# Tuning a nanobody against an anti-sigma factor antagonist

The target was an anti-sigma factor antagonist from Streptomycetaceae, and the binder was a nanobody of 120 residues.

Target sequence: MFSVEVRQEERGTVLVLRGELDFDSAVQLDEAGHRGPGAAASGPVVVDLAALTFCDSSGISALLRLYRDLSAQGRALRLAAVPPTVRRLFTLTGLDQIFTVHADVHEALAAAPAGPDTAPGAGAPAPQNRKESA

Starting nanobody: EVQLVESGGGVVQPGGSLRLSCAASGFTFIVYDMSWVRQAPGKGPEWVSSIDPIGSTTYYADSVKGRFTISRDNSKNTLYLQMNSLRPEDTALYYCAREVSYGSGEIDKSSQGTLVTVSS

Folding the sequences together gives this model.
């Protein structure tokens, strides 16, 4: 069973994920990300992955949608306690340039406020693999 | 500014193939679900296909399943539609769009469209 628990903290909002984040459960993260941080809330949103037992590419896509929605609100998304298998997926898909990762929630909440320039693409390689045609 | 610019349309005989491309700029492509939509002459818009942010999950309308393949290259900010075994009823203006709702196909930005004509 998958669940998302929302905790409001002094320095930000924490989304605690438990169980399996996959095709069937991704909508629960999408819904929690829309509702949980609240319109009046400020500070970063930290996703705590310590109790996540499985994450596939559908789960990664849900995290990307959450990042998109929070960025539109001017809020940083930070990940905490990312399991090694999920971290490998980030590297293989090039997403370690999108997600800011911390060892645990305490560290993620204590980090300096992210600047506006942490939007997606800030860590992208300089030129796309452009080649001269013809 | 948000831009979606498609290319690859044209005239092809029944049974032929075309590959449409959609170049995205002005926004972070990788965080969006993307889709292709078509509009045949005298008809309303028809959803054709969608793809999730990392390209691992794809969806197709029954009318194109098995013949069309959606894909994306996030390193090039480009969406693709490979159209095989084309039929006259595939004749339409094809446009790409980005989606903004929880897995539903709601669109906030679309391209102007490229005409695909399938005729002998």
């Amino acid at each position: 069973m998958f669940s998302v628990e929302v905790r409001q903290e002094e320095r930000g909002t924490v989304l605690v994920l438990r169980g399996e984040l996959d095709f069937d459960s991704a909508v629960q993260l999408d819904e929690a990300g829309h509702r949980g941080p609240g319109a009046a809330a400020s500070g970063p949103v930290v996703v705590d992955l310590a109790a996540l037992t499985f994450c596939d590419s559908s789960g990664i896509s849900a995290l990307l949608r959450l990042y998109r929605d929070l960025s539109a609100q001017g809020r940083a998304l930070r990940l905490a306690a990312v399991p090694p298998t999920v971290r490998r997926l980030f590297t293989l898909t090039g997403l370690d340039q999108i997600f800011t990762v911390h060892a645990d929630v305490h560290e993620a909440l204590a980090a300096a406020p992210a600047g506006p320039d942490t939007a997606p693409g800030a860590g992208a390689p300089a030129p796309q693999n452009r080649k001269e045609s013809a | 500014e948000v831009q979606l610019v498609e290319s690859g349309g044209g005239v092809v005989q029944p049974g032929g193939s075309l590959r449409l491309s959609c170049a995205a700029s002005g926004f972070t492509f990788i965080v969006y679900d993307m889709s292709w939509v078509r509009q045949a002459p005298g008809k309303g818009p028809e959803w054709v296909s969608s793809i999730d942010p990392i390209g691992s999950t794809t969806y197709y309308a029954d009318s194109v399943k098995g013949r069309f393949t959606i894909s994306r290259d996030n390193s090039k900010n480009t969406l693709y539609l490979q159209m095989n075994s084309l039929r006259p009823e595939d004749t339409a203006l094809y446009y790409c769009a980005r989606e903004v709702s929880y897995g539903s196909g709601e669109i906030d930005k679309s391209s102007q469209g490229t005409l695909v004509t399938v005729s002998s």

The site was mostly helical. It combined the target's nonpolar I60, L64 and L95 with polar S57 and S61, aromatic Y67, and positively charged R65 and R68, while a loop supplied F23. Numbering is sequential along each chain and follows no antibody scheme.

All structures and binding outcomes here were predicted by computation, not measured. Each mutant was built on, and compared with, the best design so far, called the template.

## 1. Positions 32 and 59

Changing Y to G at position 32 and Y to H at position 59 was predicted to be very harmful. Binder Y32 had rested against target R68, while binder Y59 only grazed target F23. The mutant could not be placed reliably, perhaps because glycine removed the ring supporting the arginine.

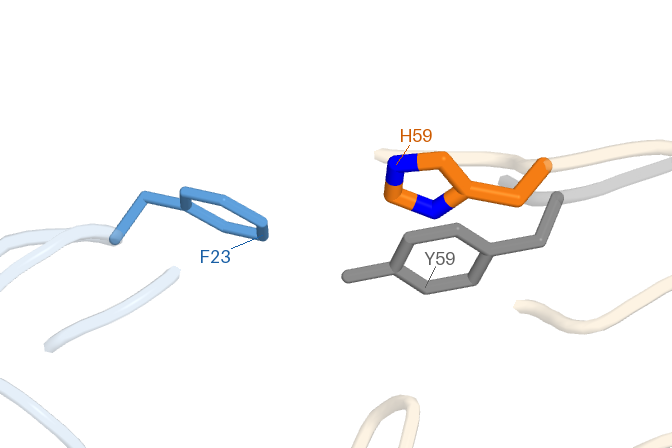
Y to H at position 59 is shown near target F23, with the old side chain gray, the new one orange and the target blue. Dashes in these pictures mark polar contacts in a single prediction; the text goes by what most predictions agree on, which may be fewer bonds.

## 2. Positions 53 and 57

With P to V at position 53 and T to Q at position 57, predicted affinity decreased sharply. Binder P53 had nestled against target S61, L64 and R65, and binder T57 against target F23. No dependable complex emerged. Proline restricts the backbone, so its loss may have loosened the loop.

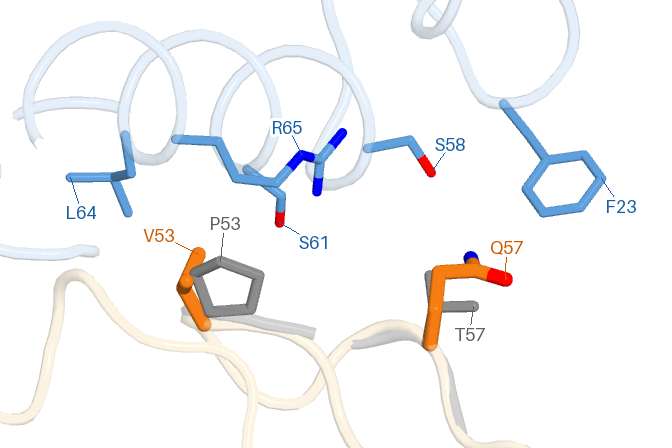
P to V at position 53 and T to Q at position 57 appear with target F23, S58, S61, L64 and R65.

## 3. Positions 31 and 53

V to E at position 31 with P to E at position 53 was predicted to impair binding severely. Both original residues had touched target L64, and the mutant found no convincing fit. Despite the arginines nearby, burying carboxylates against a leucine was probably costly.

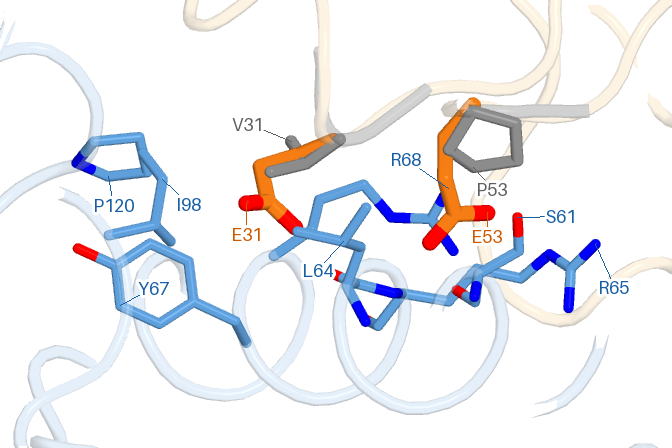
V to E at position 31 and P to E at position 53 are overlaid on the template's pose near target L64, R65 and R68.

## 4. Positions 28 and 52

Pairing T to Y at position 28 with D to V at position 52 was predicted to be highly damaging. Binder T28 had lacked a steady contact, whereas binder D52 had hydrogen-bonded to target S61. Valine's side chain cannot make that bond, which may explain why the mutant's placement was uncertain.

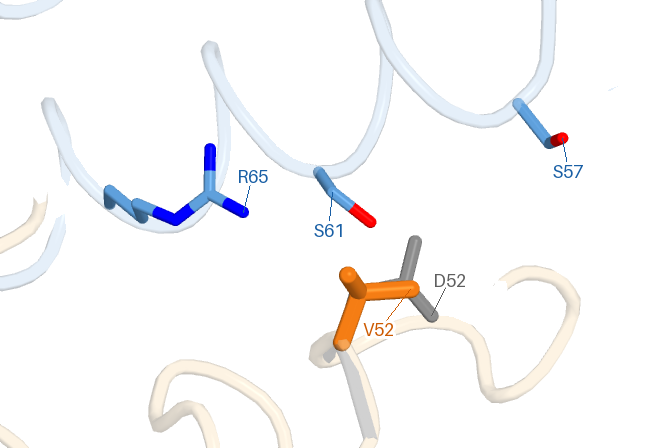
D to V at position 52 is overlaid on the template's pose beside target S57, S61 and R65.

## 5. Position 31

V to T at position 31 was predicted to improve binding, and this mutant became the template. Threonine, similar to valine in shape, kept the packing against target L64, Y67 and R68 and the backbone hydrogen bond to R68. The nanobody shifted on the target, but these unchanged contacts did not explain the gain.

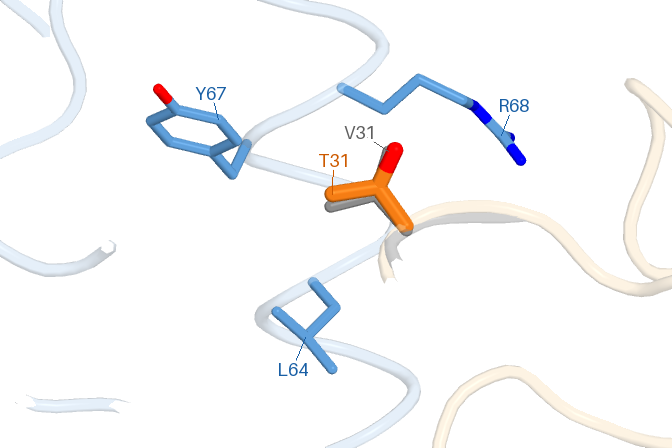
V to T at position 31 is shown with target L64, Y67 and R68, the old binder overlaid on the new pose.

## 6. Position 100

Predicted affinity decreased with V to L at position 100, so valine stayed. Both residues made a backbone hydrogen bond to target R68. The pose moved, possibly to accommodate the longer side chain, though the contacts offered no clear cause.

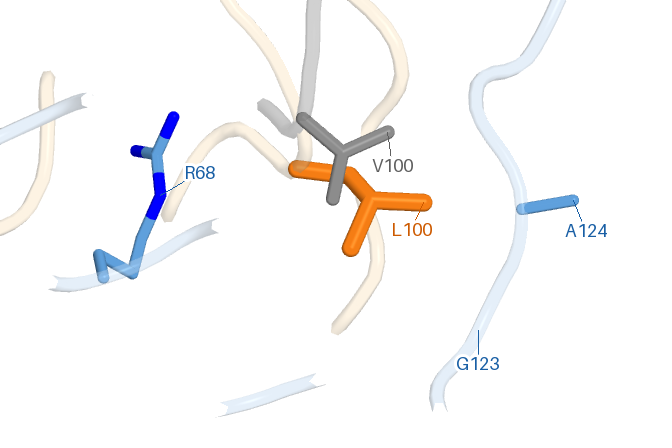
V to L at position 100 appears with target R68, G123 and A124.

## 7. Positions 57 and 100

T to S at position 57 plus V to L at position 100 was predicted to be strongly harmful. The old residues had met target F23 and R68, respectively, and no trustworthy pose remained. Since leucine alone had cost less, losing threonine's methyl group near the phenylalanine probably added to the damage.

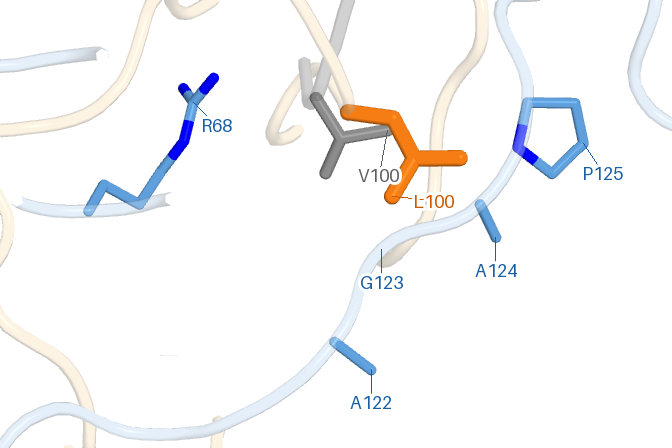
V to L at position 100 is overlaid on the template's pose near target R68 and A122 to P125.

## 8. Positions 27, 53, 56 and 108

Together, F to W at position 27, P to L at position 53, S to Y at position 56 and D to F at position 108 greatly decreased predicted affinity. Binder F27 and D108 had made no lasting target contact, but binder P53 had sat within the site and binder S56 had hydrogen-bonded to target S57. Larger residues may have crowded the helix, although the model was too uncertain to show this.

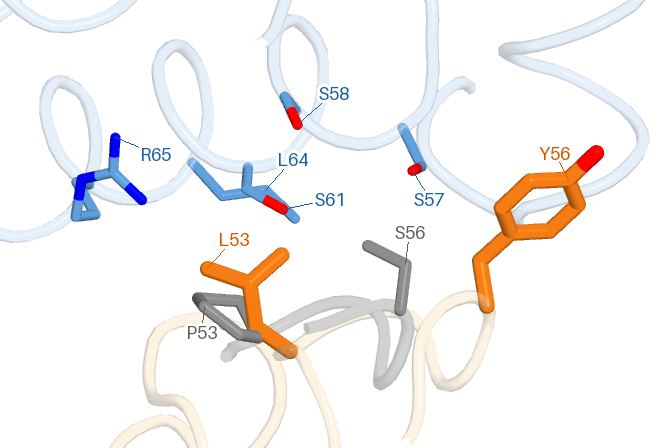
P to L at position 53 and S to Y at position 56 appear with target S57, S58, S61, L64 and R65.

## 9. Positions 57 and 104

T to H at position 57 and S to L at position 104 were predicted to be tolerated, without benefit, and were not kept. Binder H57 still lay against target F23 and added a hydrogen bond to target S58, while position 104 remained without a steady partner. As the pose shifted, target L64 gained contact with binder I54 but lost binder P53, and binder D52 stopped packing against target S61. These effects may have cancelled.

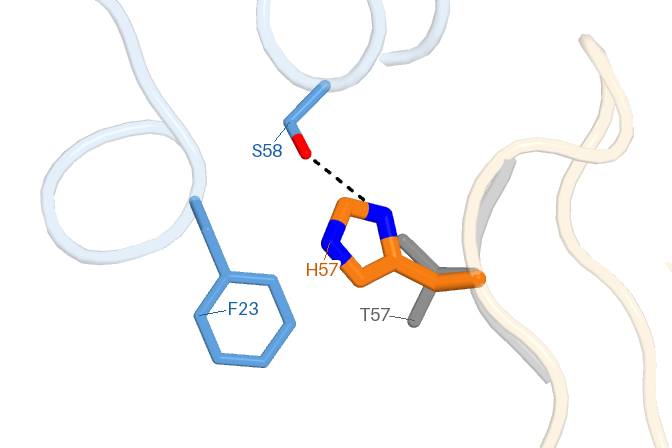
T to H at position 57 is shown with target F23 and S58, the old binder overlaid on the new pose.

## 10. Position 52

On its own, D to G at position 52 was predicted to be severely damaging. Aspartate had both packed against and hydrogen-bonded to target S61, and glycine yielded no credible complex. This isolated the importance of binder D52, which plausibly lay in that bond, in steadying the loop, or both.

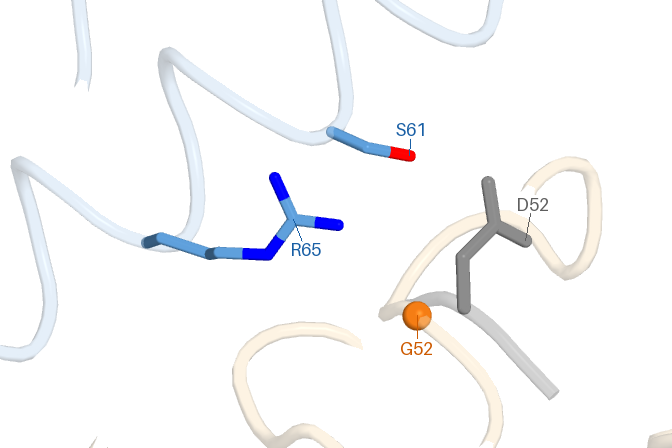
D to G at position 52 appears beside target S61 and R65.

## 11. Positions 54 and 102

With I to M at position 54 and Y to P at position 102, predicted affinity increased greatly, and both changes entered the template. Binder I54 had touched target S57 and T93. Methionine kept these contacts and the backbone hydrogen bond to target S61, and also packed against target I60, S61, L64 and L95. Its flexible, unbranched chain probably fitted this largely nonpolar patch better.

Binder P102 retained target D30 and R65 but gave up V27 and H34, and binder S56 lost its hydrogen bond to target S57. Neither change was tested alone, so the credit could not be divided.

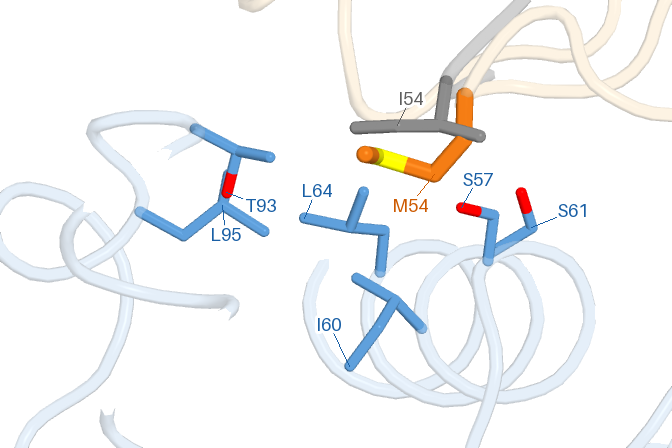
I to M at position 54 is shown among target S57, I60, S61, L64, T93 and L95.

## 12. Positions 32, 33, 56 and 100

Combining Y to L at position 32, D to G at position 33, S to D at position 56 and V to L at position 100 was predicted to impair binding drastically. Binder Y32 and V100 had engaged target R68, binder S56 had skimmed target S57 and S58, and binder D33 had formed a salt bridge with target R65. The mutant had no reliable placement. Losing the charge pair was one plausible cause, alongside the already unfavorable leucine at position 100.

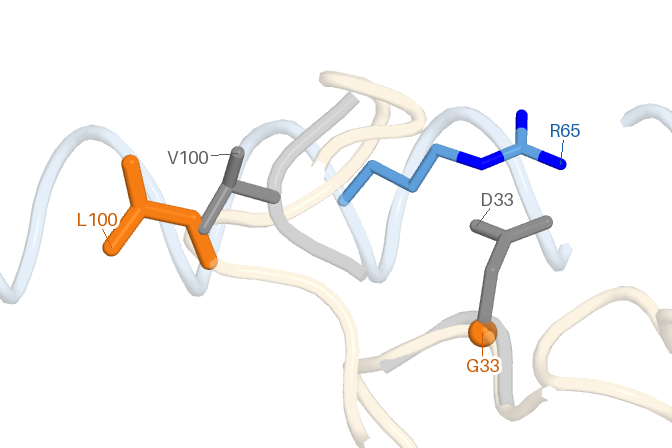
V to L at position 100 and D to G at position 33 are overlaid on the template's pose near target R65.

## 13. Positions 32 and 59

Y to W at position 32 with Y to F at position 59 was predicted to be harmless, leaving the template in place. Tryptophan leaned on target R68 as tyrosine had, and phenylalanine likewise only brushed target F23.

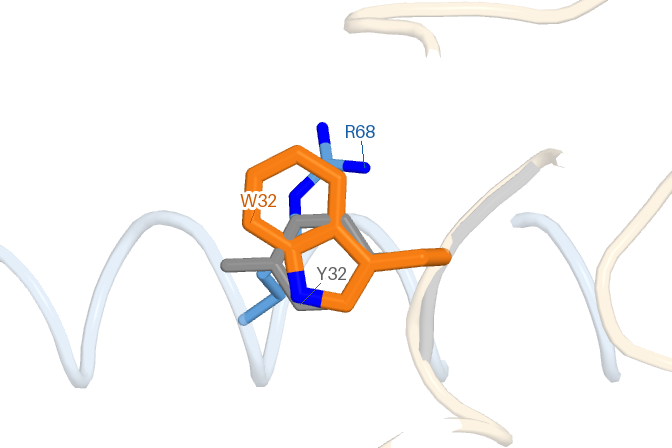
Y to W at position 32 appears beside target R68.

## 14. Position 32

Alone, Y to W at position 32 left predicted affinity essentially unchanged and was not adopted. Contact with target R68 persisted, suggesting that either aromatic ring offered the arginine an adequate surface.

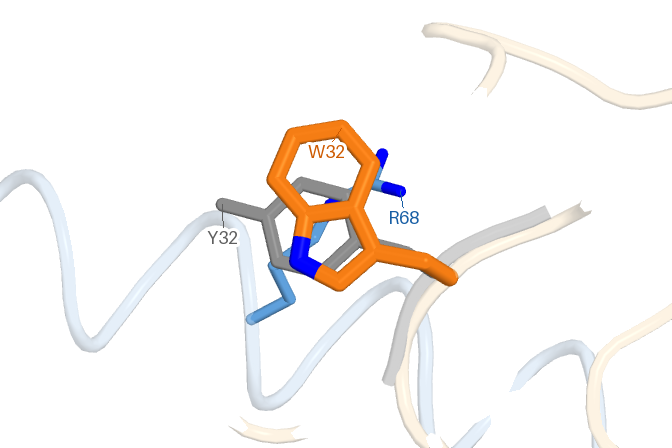
Target R68 is drawn with the change of Y to W at position 32.

## 15. Positions 28, 32, 56 and 59

T to V at position 28, Y to W at position 32, S to Q at position 56 and Y to F at position 59 were jointly predicted to be advantageous, and all were carried forward. Binder Q56 packed against target S57, which serine had scarcely reached, and binder F59 settled against target F23. Binder W32 kept target R68, while position 28 still lacked a steady contact. Because the aromatic pair had been neutral in mutant 13, the gain presumably required Q56, V28 or both.

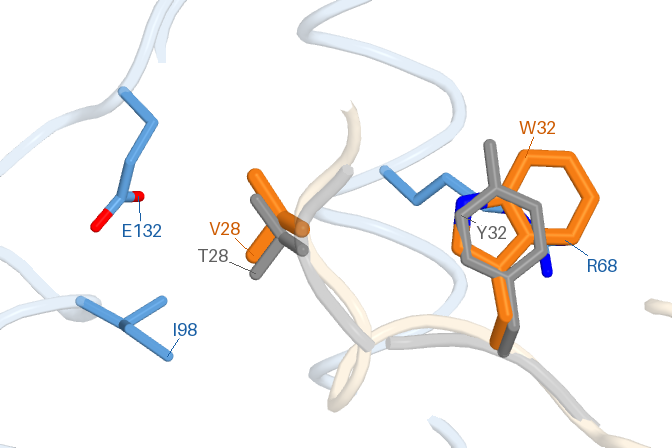
Y to W at position 32 and T to V at position 28 appear with target R68, I98 and E132.

## 16. Positions 32 and 52

Predicted affinity decreased steeply after W to Y at position 32 and D to H at position 52. The old residues had contacted target R68 and S61, respectively, and the new arrangement was unresolved. Tyrosine had served about as well as tryptophan earlier, so replacing the compact, hydrogen-bonding aspartate was the likelier cause.

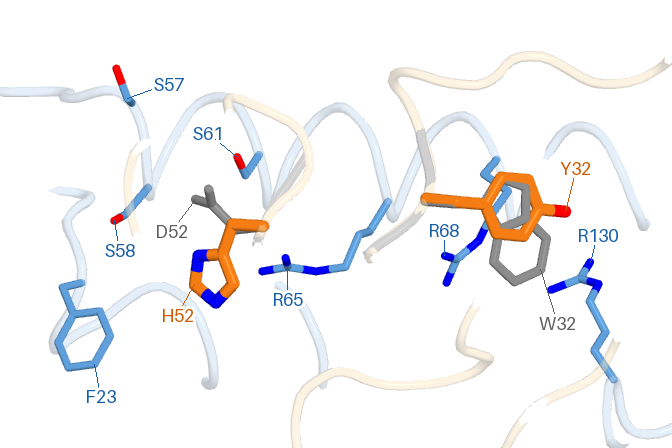
D to H at position 52 and W to Y at position 32 are shown with target residues including S61, R65 and R68.

## 17. Positions 31, 33, 54 and 100

T to I at position 31, D to W at position 33, M to L at position 54 and V to A at position 100 were together predicted to be very damaging. Binder V100 had hardly touched target R68, but binder T31 and M54 had packed around target L64, and binder D33 had paired with target R65. No convincing complex was found, perhaps because the salt bridge was lost and the packing disturbed at once.

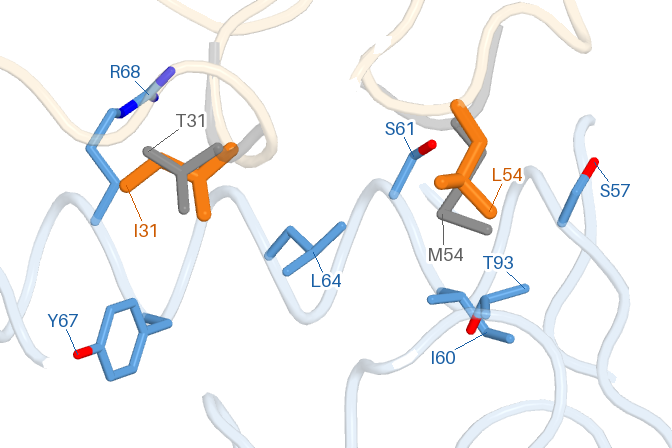
M to L at position 54 and T to I at position 31 are overlaid on the template's pose near target I60, L64, Y67, R68 and T93.

## What this target wants from a binder

Mutant 15 was the best design overall, with a confidently modelled interface and far better predicted binding than the start.

Final nanobody: EVQLVESGGGVVQPGGSLRLSCAASGFVFITWDMSWVRQAPGKGPEWVSSIDPMGQTTFYADSVKGRFTISRDNSKNTLYLQMNSLRPEDTALYYCAREVSPGSGEIDKSSQGTLVTVSS

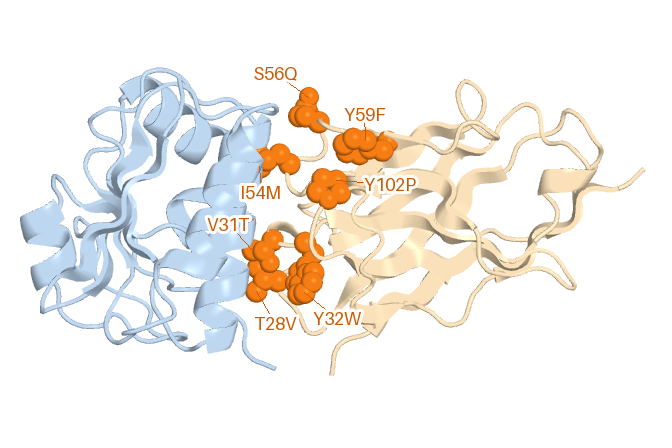
The final complex is shown with the target pale blue, the binder pale orange and side chains that differ from the start as orange spheres.

The predictions favored a binder core of D52 hydrogen-bonding to target S61, rigid P53 against the helix, and flexible, nonpolar M54 reaching target I60, L64 and L95, introduced together with binder P102. Around this core, they favored threonine at position 31, aspartate at 33 facing target R65, and tyrosine or tryptophan at 32 against target R68. Binder T57 and F59 covered target F23, and binder Q56 met target S57.

The clearest predicted liabilities were replacing binder D52 and putting leucine at position 100. Every mutant lacking binder P53 or D33 also fared badly, as did those with glycine at 32 or serine at 57, although these changes always came with others.